# Minibinder mutations against a bacterial HNH endonuclease

The target was a bacterial HNH endonuclease.

Target sequence: MERVYLSRKLRDLVAERANHACEYCKINEQDTALSCAIDHIISLKHGGSNEADNLAYACVFCNRYKGSDIGSIIWETKDFVRFYHPRWDVWEEHFQFQQTQIKPLTPIGNVTAKILCFNEPNRILERQYLLGE

Starting binder sequence: DFDSDDEYEYNFFKSLLEQFAKKHNLEGYKDELERDFEKEFKRFKKNNDDYDELEMFDFFFSFLLKFLRKIRKR

Computed backbone of the complex, before any changes:
């Protein structure tokens, strides 16, 4: 359990910078069941900072599934690959929406979508709710 | 009836129901929301002896989204 104070100003900056959407799966906070949280992109466990350049706005699913992880294994090649990083990377280089599914385009996209569970049934259901607007 | 561990778990999620209701302007449905959740939570616990935290959160969010769809149909 990590107890880290982040100032109201810093939290507001992160939410506003993200346009109030999850910076991993891109769901708008207005349309989520619960408000987004501040994610340490590189977790404190792995030495990440509390500075704005290591913070992302994340929906509850992405935040929970990511946890303190920073990457995963591609078992076909046995390579470790880091997750998509909202401050370093361009989302469209790694992902593409296909209706309510998020298609990964790169090894970074693949490990991120898998571990953060972008396409599990409850994630698809939440996106379908948005499309039914 | 819940044991003490189930009661702590239930109360944690019940507090999230209050946040959910506030976020979606559903305070007028609070009693229905809590009754529906208690019923589904008991059913989940009865049908699932061995689950992890992610499975419990998947159940919880599925419940929330189904509740929203129910209210939107009205």
């Amino acid at each position: 359990m990590e107890r880290v104070y982040l100032s109201r100003k810093l939290r507001d900056l992160v939410a506003e910078r993200a346009n109030h959407a999850c910076e991993y799966c891109k769901i708008n906070e207005q349309d989520t069941a619960l408000s987004c949280a501040i994610d340490h992109i590189i977790s404190l466990k792995h030495g990440g900072s509390n500075e704005a350049d290591n913070l992302a706005y994340a929906c509850v699913f992405c935040n929970r599934y990511k946890g303190s992880d920073i990457g995963s294994i591609i078992w076909e090649t046995k390579d470790f690959v880091r997750f998509y990083h909202p401050r370093w990377d361009v989302w469209e280089e790694h992902f593409q929406f296909q209706q309510t599914q998020i298609k990964p385009l790169t090894p970074i996209g693949n490990v991120t979508a898998k571990i953060l569970c972008f396409n599990e049934p409850n994630r698809i259901l939440e996106r379908q709710y948005l499309l039914g607007e | 009836d819940f044991d003490s561990d189930d009661e702590y778990e239930y109360n944690f999620f019940k507090s999230l129901l209050e946040q959910f209701a506030k976020k979606h302007n559903l305070e007028g449905y609070k009693d229905e929301l809590e009754r529906d959740f208690e019923k589904e939570f008991k059913r989940f616990k009865k049908n699932n002896d061995d689950y992890d935290e992610l499975e419990m959160f998947d159940f919880f969010f599925s419940f929330l989204l189904k509740f929203l769809r129910k209210i939107r149909k009205r």

All structures and outcomes described here came from computational prediction, and no binding was measured.

## Helices 1 and 3 against the target

The first design combined binder mutations K23→E and L54→I, and it ranked lower than the starting sequence, which remained the reference. In helix 1, K23 had hydrogen-bonded to the backbone of target E29 and T32 and rested against L34 and S35. In helix 3, L54 had leaned on target Y65. The mutant could not be placed reliably, so its contacts were unknown. Glutamate cannot donate hydrogen bonds as lysine does, but either mutation could have caused the drop.

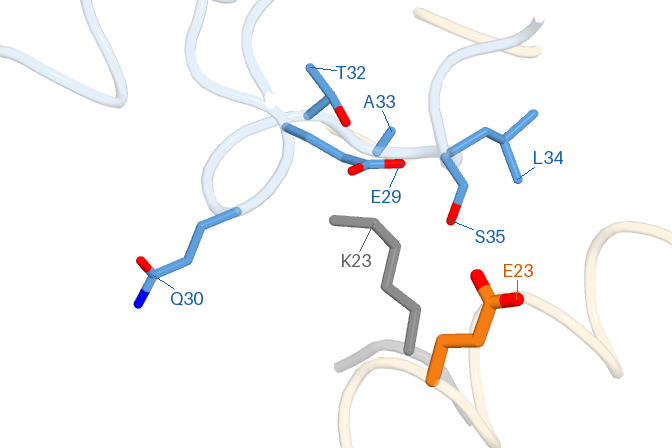
Binder K23→E, overlaid on the earlier design's pose, with the old side chain in gray, the new one in orange and target E29, Q30 and T32 to S35 in blue. Only one of the repeated predictions is pictured each time, with dashes for its possible hydrogen bonds; the text counts only contacts that most of the models share.

With F12→E and R69→M, the next design was expected to be a stronger binder. Binder R69 had lain against target Y129, and methionine kept that contact while also reaching L125. A flexible nonpolar chain plausibly suited this hydrophobic patch better than a charged one. Binder F12 had only grazed target R64, and E12 found no consistent partner in this model. The two effects were not separated, and both mutations entered the reference.

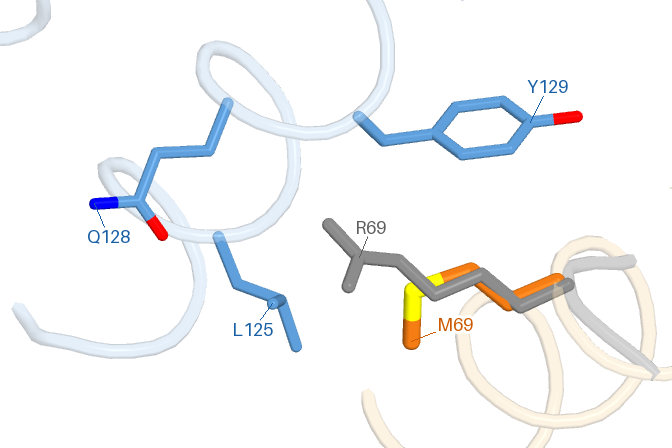
Binder R69→M beside target L125, Q128 and Y129.

Binder F61→L, made alone, ranked higher and was carried forward. The phenylalanine had touched target A33, F61, N122 and E126, whereas leucine gave up A33, kept the others and added R123. Elsewhere, binder E12 formed a salt bridge with target R64, Q19 bonded to the backbone of target S35, and K23 met target A33. Binder F20 left target A33, and D58 lost its hydrogen bond to target Y65. The smaller side chain may have let both helices settle differently.

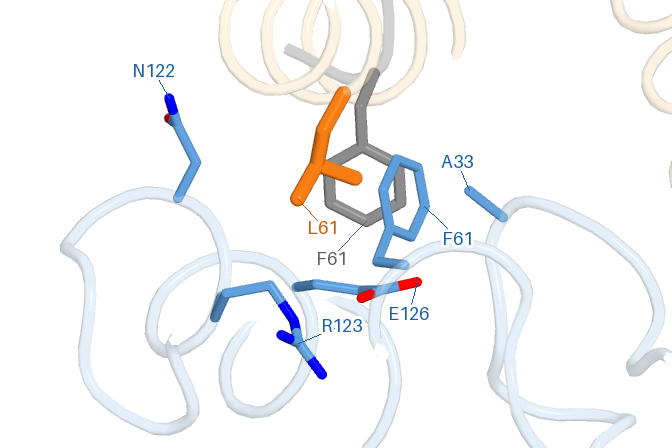
Binder F61→L among target A33, F61, N122, R123 and E126.

L54→K gave a design predicted to bind more strongly, and it became the reference. Binder L54 had contacted only target Y65. Lysine kept that contact, extended to target C117 and E120, and formed a salt bridge with E120. Its long hydrocarbon stem probably did the work of the leucine while carrying a positive charge to an acidic neighbour.

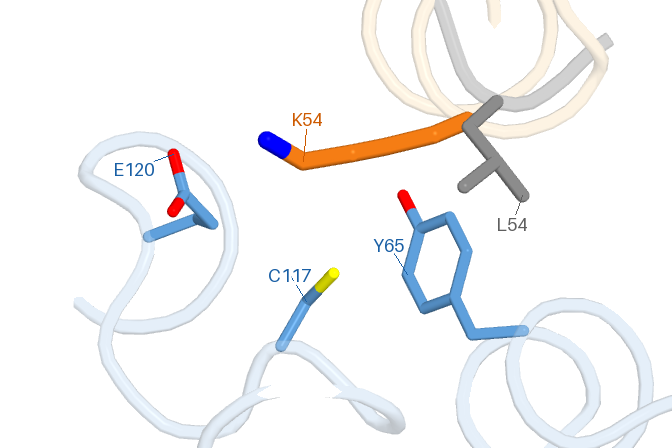
Binder L54→K with target Y65, C117 and E120.

## The target's 60s helix and the loop around A33

The design carrying F57→H ranked lower. Histidine sat against target F61, R64 and Y65, just as binder F57 had. Binder K23 gained a hydrogen bond to the backbone of target T32, but the salt bridge from binder E53 to target R64 disappeared. A smaller, more polar ring was probably a poorer cover for this largely aromatic surface.

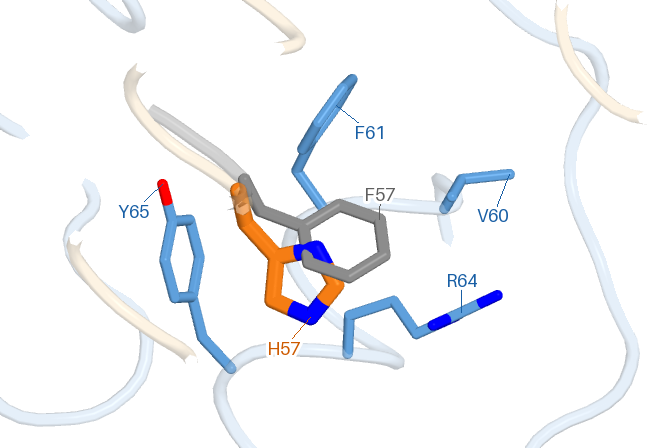
Binder F57→H facing target V60, F61, R64 and Y65.

Q19→E left the ranking about where it was, and the mutation was not kept. In this comparison binder Q19 only brushed target S35, and glutamate made no lasting contact. Far along the interface, binder R72 gained a salt bridge with target E133, with no evident net benefit. Position 19 appeared to contribute little.

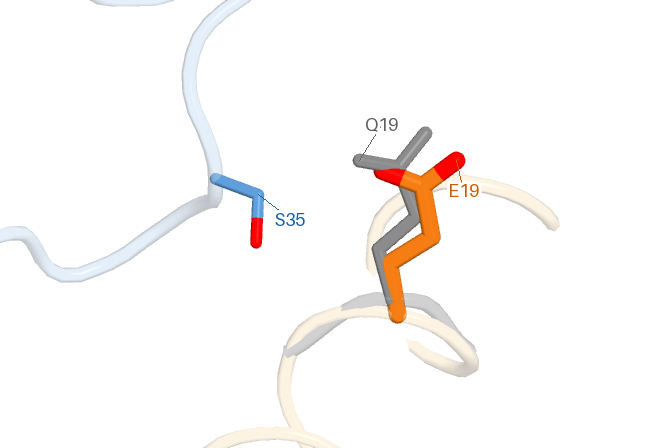
Binder Q19→E near target S35.

A much weaker binder was expected from L65→Y. Binder L65 had nestled against target L125 and E126. Tyrosine lost L125, reached across to target T32 and A33, and hydrogen-bonded to E126 and the A33 backbone. Helix 1 rearranged its contacts with that loop, while binder K54 lost target C117 and binder F57 lost target Y65. The added hydrogen bonds apparently could not repay the cost of putting a bulky, polar-tipped ring where leucine had fitted.

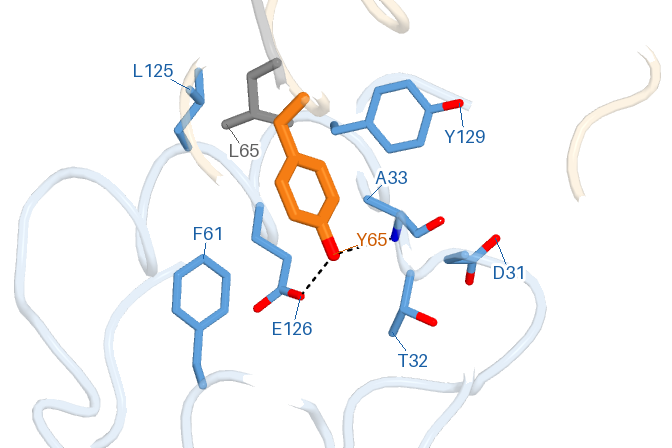
Binder L65→Y with surrounding target residues, including T32, A33, L125 and E126.

## The middle of helix 3

Together, E12→M and D58→P ranked far below the reference. Methionine removed the salt bridge between binder position 12 and target R64. Binder D58 had hydrogen-bonded to target N122, which proline could do only through its backbone. Nearby, binder K54 and F57 both lost target Y65, and K54 also lost C117. Proline lacks the amide hydrogen that a helix relies on and may have distorted helix 3, although the missing salt bridge could also have mattered.

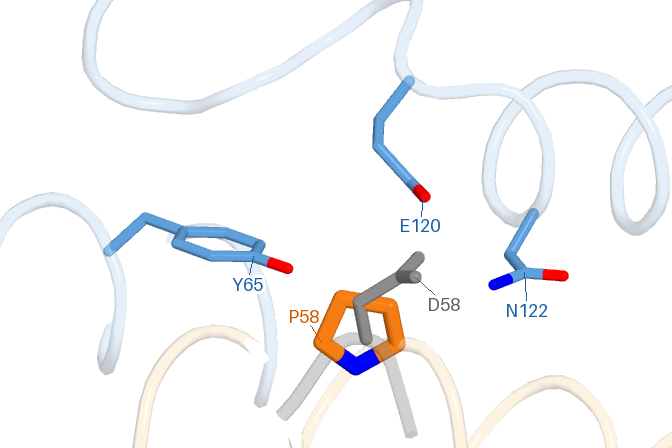
Binder D58→P next to target Y65, E120 and N122.

The pair F20→L and L61→V was expected to make a far weaker binder. Binder F20 had only skimmed target A33 and L34, whereas L61 had been seated among target F61, N122, R123 and E126. The prediction gave no dependable arrangement for the mutant complex. Valine is shorter than leucine and less favourable in a helix, so it may have underfilled that site, but its effect could not be separated from that of F20→L.

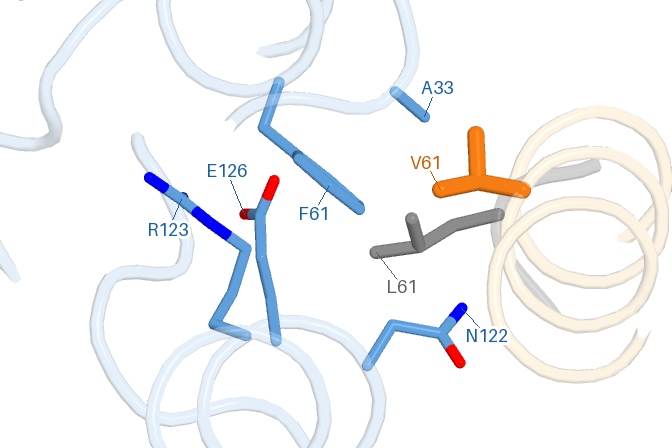
Binder L61→V with target A33, F61, N122, R123 and E126.

Another design paired F20→I with F57→Y and ranked much lower. Binder I20 rested on target L34, which F20 had hardly reached. Y57 kept target F61 and R64, exchanged Y65 for V60 and added a hydrogen bond to R64. Meanwhile, binder D58 lost its bond to target N122, and binder L64 came away from target L34. Either the new hydroxyl or the branched isoleucine might have nudged helix 3 out of position.

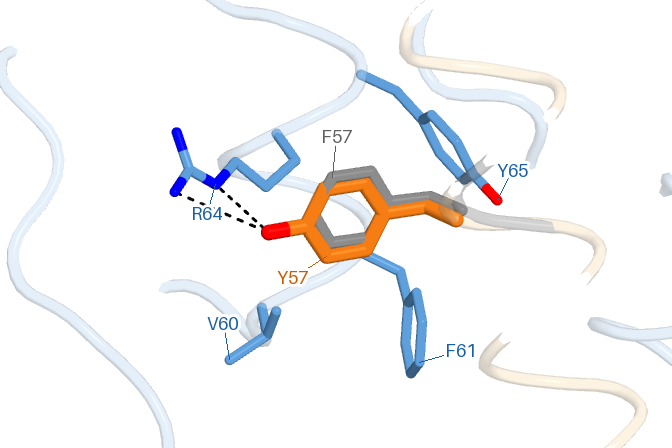
Binder F57→Y against target V60, F61, R64 and Y65.

On its own, F57→I was predicted to weaken binding. Isoleucine retained the phenylalanine's partners, target F61, R64 and Y65. However, neighbouring binder D58 switched its hydrogen bond from target N122 to Y65 and came close to the like charge of target E120. Being hydrophobic was evidently not enough at position 57, and branching near the backbone may have shifted the local fit.

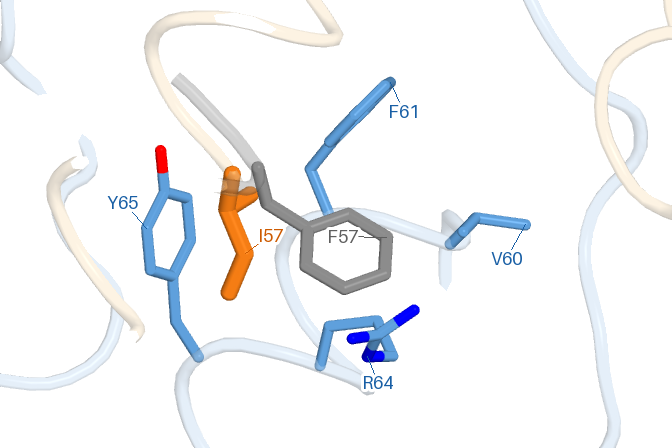
Binder F57→I alongside target V60, F61, R64 and Y65.

Combining E53→A with L65→Q put the design far lower in the ranking. Alanine abolished the salt bridge from binder position 53 to target R64, and Q65 stayed on target E126 but let go of L125. Binder K54 also lost target C117, and binder F57 lost target F61. The loss of L125 echoed the tyrosine design and suggested a need for a compact nonpolar residue at 65, though here the salt bridge was a second possible cause.

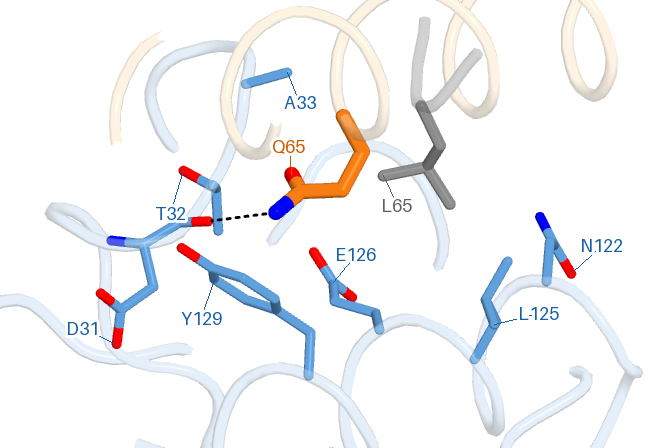
Binder L65→Q with nearby target residues, including A33, N122, L125 and E126.

The design with K14→M and F57→M ranked higher, and both mutations joined the reference. Binder position 14 had no persistent target contact before or after. M57 covered target F61, R64 and Y65 as phenylalanine had, while binder K23 gained hydrogen bonds to the backbone and side chain of target T32. Unbranched, flexible methionine may have moulded to the surface better than the rings or isoleucine. The unchanged partners did not establish this, and an indirect effect of M14 remained possible.

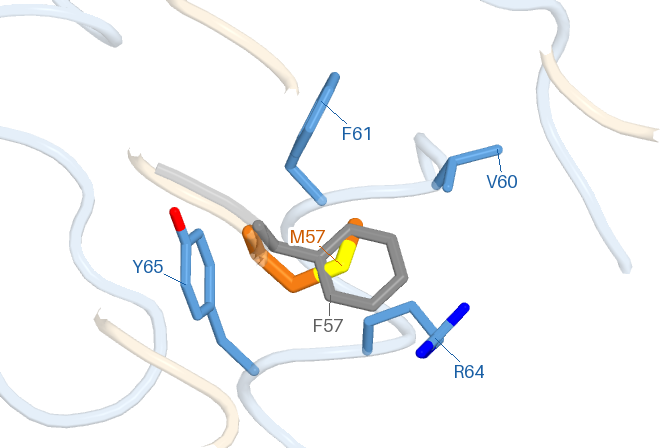
Binder F57→M with target V60, F61, R64 and Y65.

A weaker binder was expected after D58→S. Serine preserved the hydrogen bond that binder D58 had made to target N122 and added one through its backbone. Yet binder K54 lost its close packing with target E120, and K23 lost its bonds to target T32. Bonding to N122 was therefore not the whole story, and aspartate may have held a spacing that suited the other contacts.

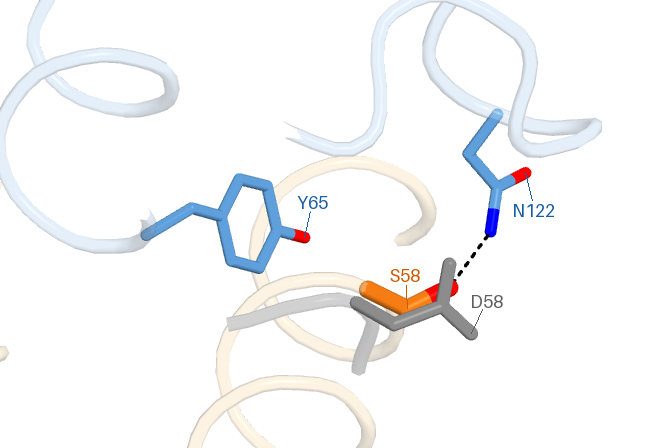
Binder D58→S near target Y65 and N122.

## Helix 1 and the target's E29 to S35 loop

K23→Y and H24→S, introduced together, ranked far lower. Binder K23 had hydrogen-bonded to target E29 and T32 and lain along L34, whereas tyrosine simply rested on S35. Binder H24 had bonded to the backbone of target A33, which the shorter serine scarcely reached. Gains elsewhere, including a hydrogen bond from binder R72 to target Y129, did not compensate. The likely cost was the lost hydrogen bonding to the loop, with each mutation's share unknown.

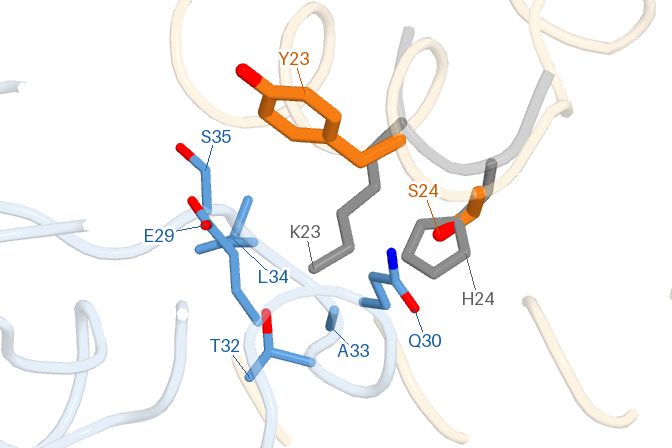
Binder K23→Y and H24→S beside target E29, Q30 and T32 to S35.

With L16→I, the design was expected to be a much weaker binder. Binder L16 had made only glancing contact with target L34, V60 and R64. Isoleucine settled on target L34, as did binder F20, but binder Q19 lost its hold on target S35 and binder F60 lost target F61. These shifts did not fully explain so large a drop. Isoleucine's branching may have disturbed helix 1 or its packing within the binder.

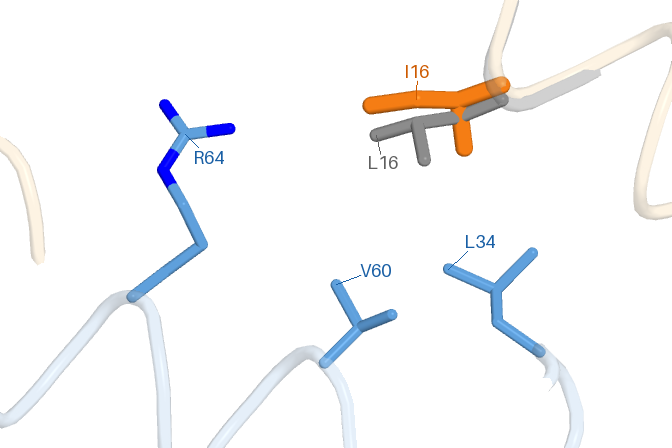
Binder L16→I near target L34, V60 and R64.

## The whole interface

The best design carried F12→E, K14→M, L54→K, F57→M, F61→L and R69→M. It ranked far higher than the starting binder, and its interface was predicted with confidence.

Final binder sequence: DFDSDDEYEYNEFMSLLEQFAKKHNLEGYKDELERDFEKEFKRFKKNNDDYDEKEMMDFFLSFLLKFLMKIRKR

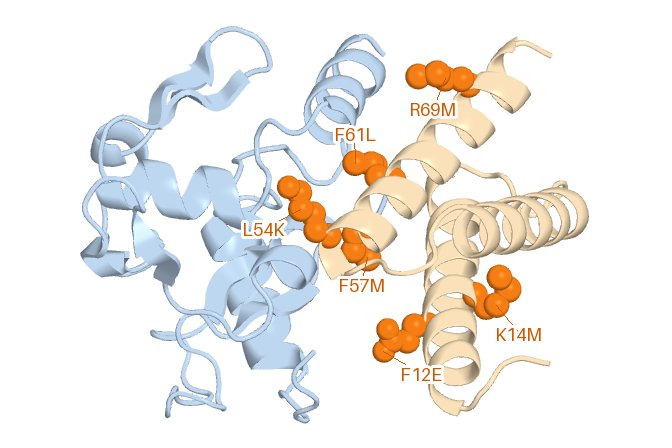
The final complex, with the target in pale blue, the binder in pale orange and the side chains that differ from the start as orange spheres.

The predictions favored a nonpolar face on binder helix 3, built mainly from leucine and methionine. M57 covered target F61, R64 and Y65, while L61 sat between target F61 and the helix bearing N122. L65 and M69 met target L125, and L68, M69 and R72 lay against target Y129. Binder F60 and L64 completed the face at target F61 and L34, respectively.

Around this face, the models favored complementary polar residues: binder K54 for target E120, acidic E12 and E53 for target R64, and D58 for target N122. On helix 1, K23 and H24 supplied hydrogen bonds to the backbone of the target loop, and leucine was preferred to isoleucine at 16. Position 19 tolerated glutamate. Among the retained mutations, only F61→L and L54→K were tested alone.

The predictions argued against isoleucine at binder positions 16 and 57, histidine at 57, serine at 58 and tyrosine at 65. With less certainty, because they came in pairs, they also disfavored tyrosine at 57, proline at 58, valine at 61, glutamine at 65 and the replacements tried for F20, K23, H24 and E53. Extra hydrogen bonds did not lift designs that gave up established packing to make them.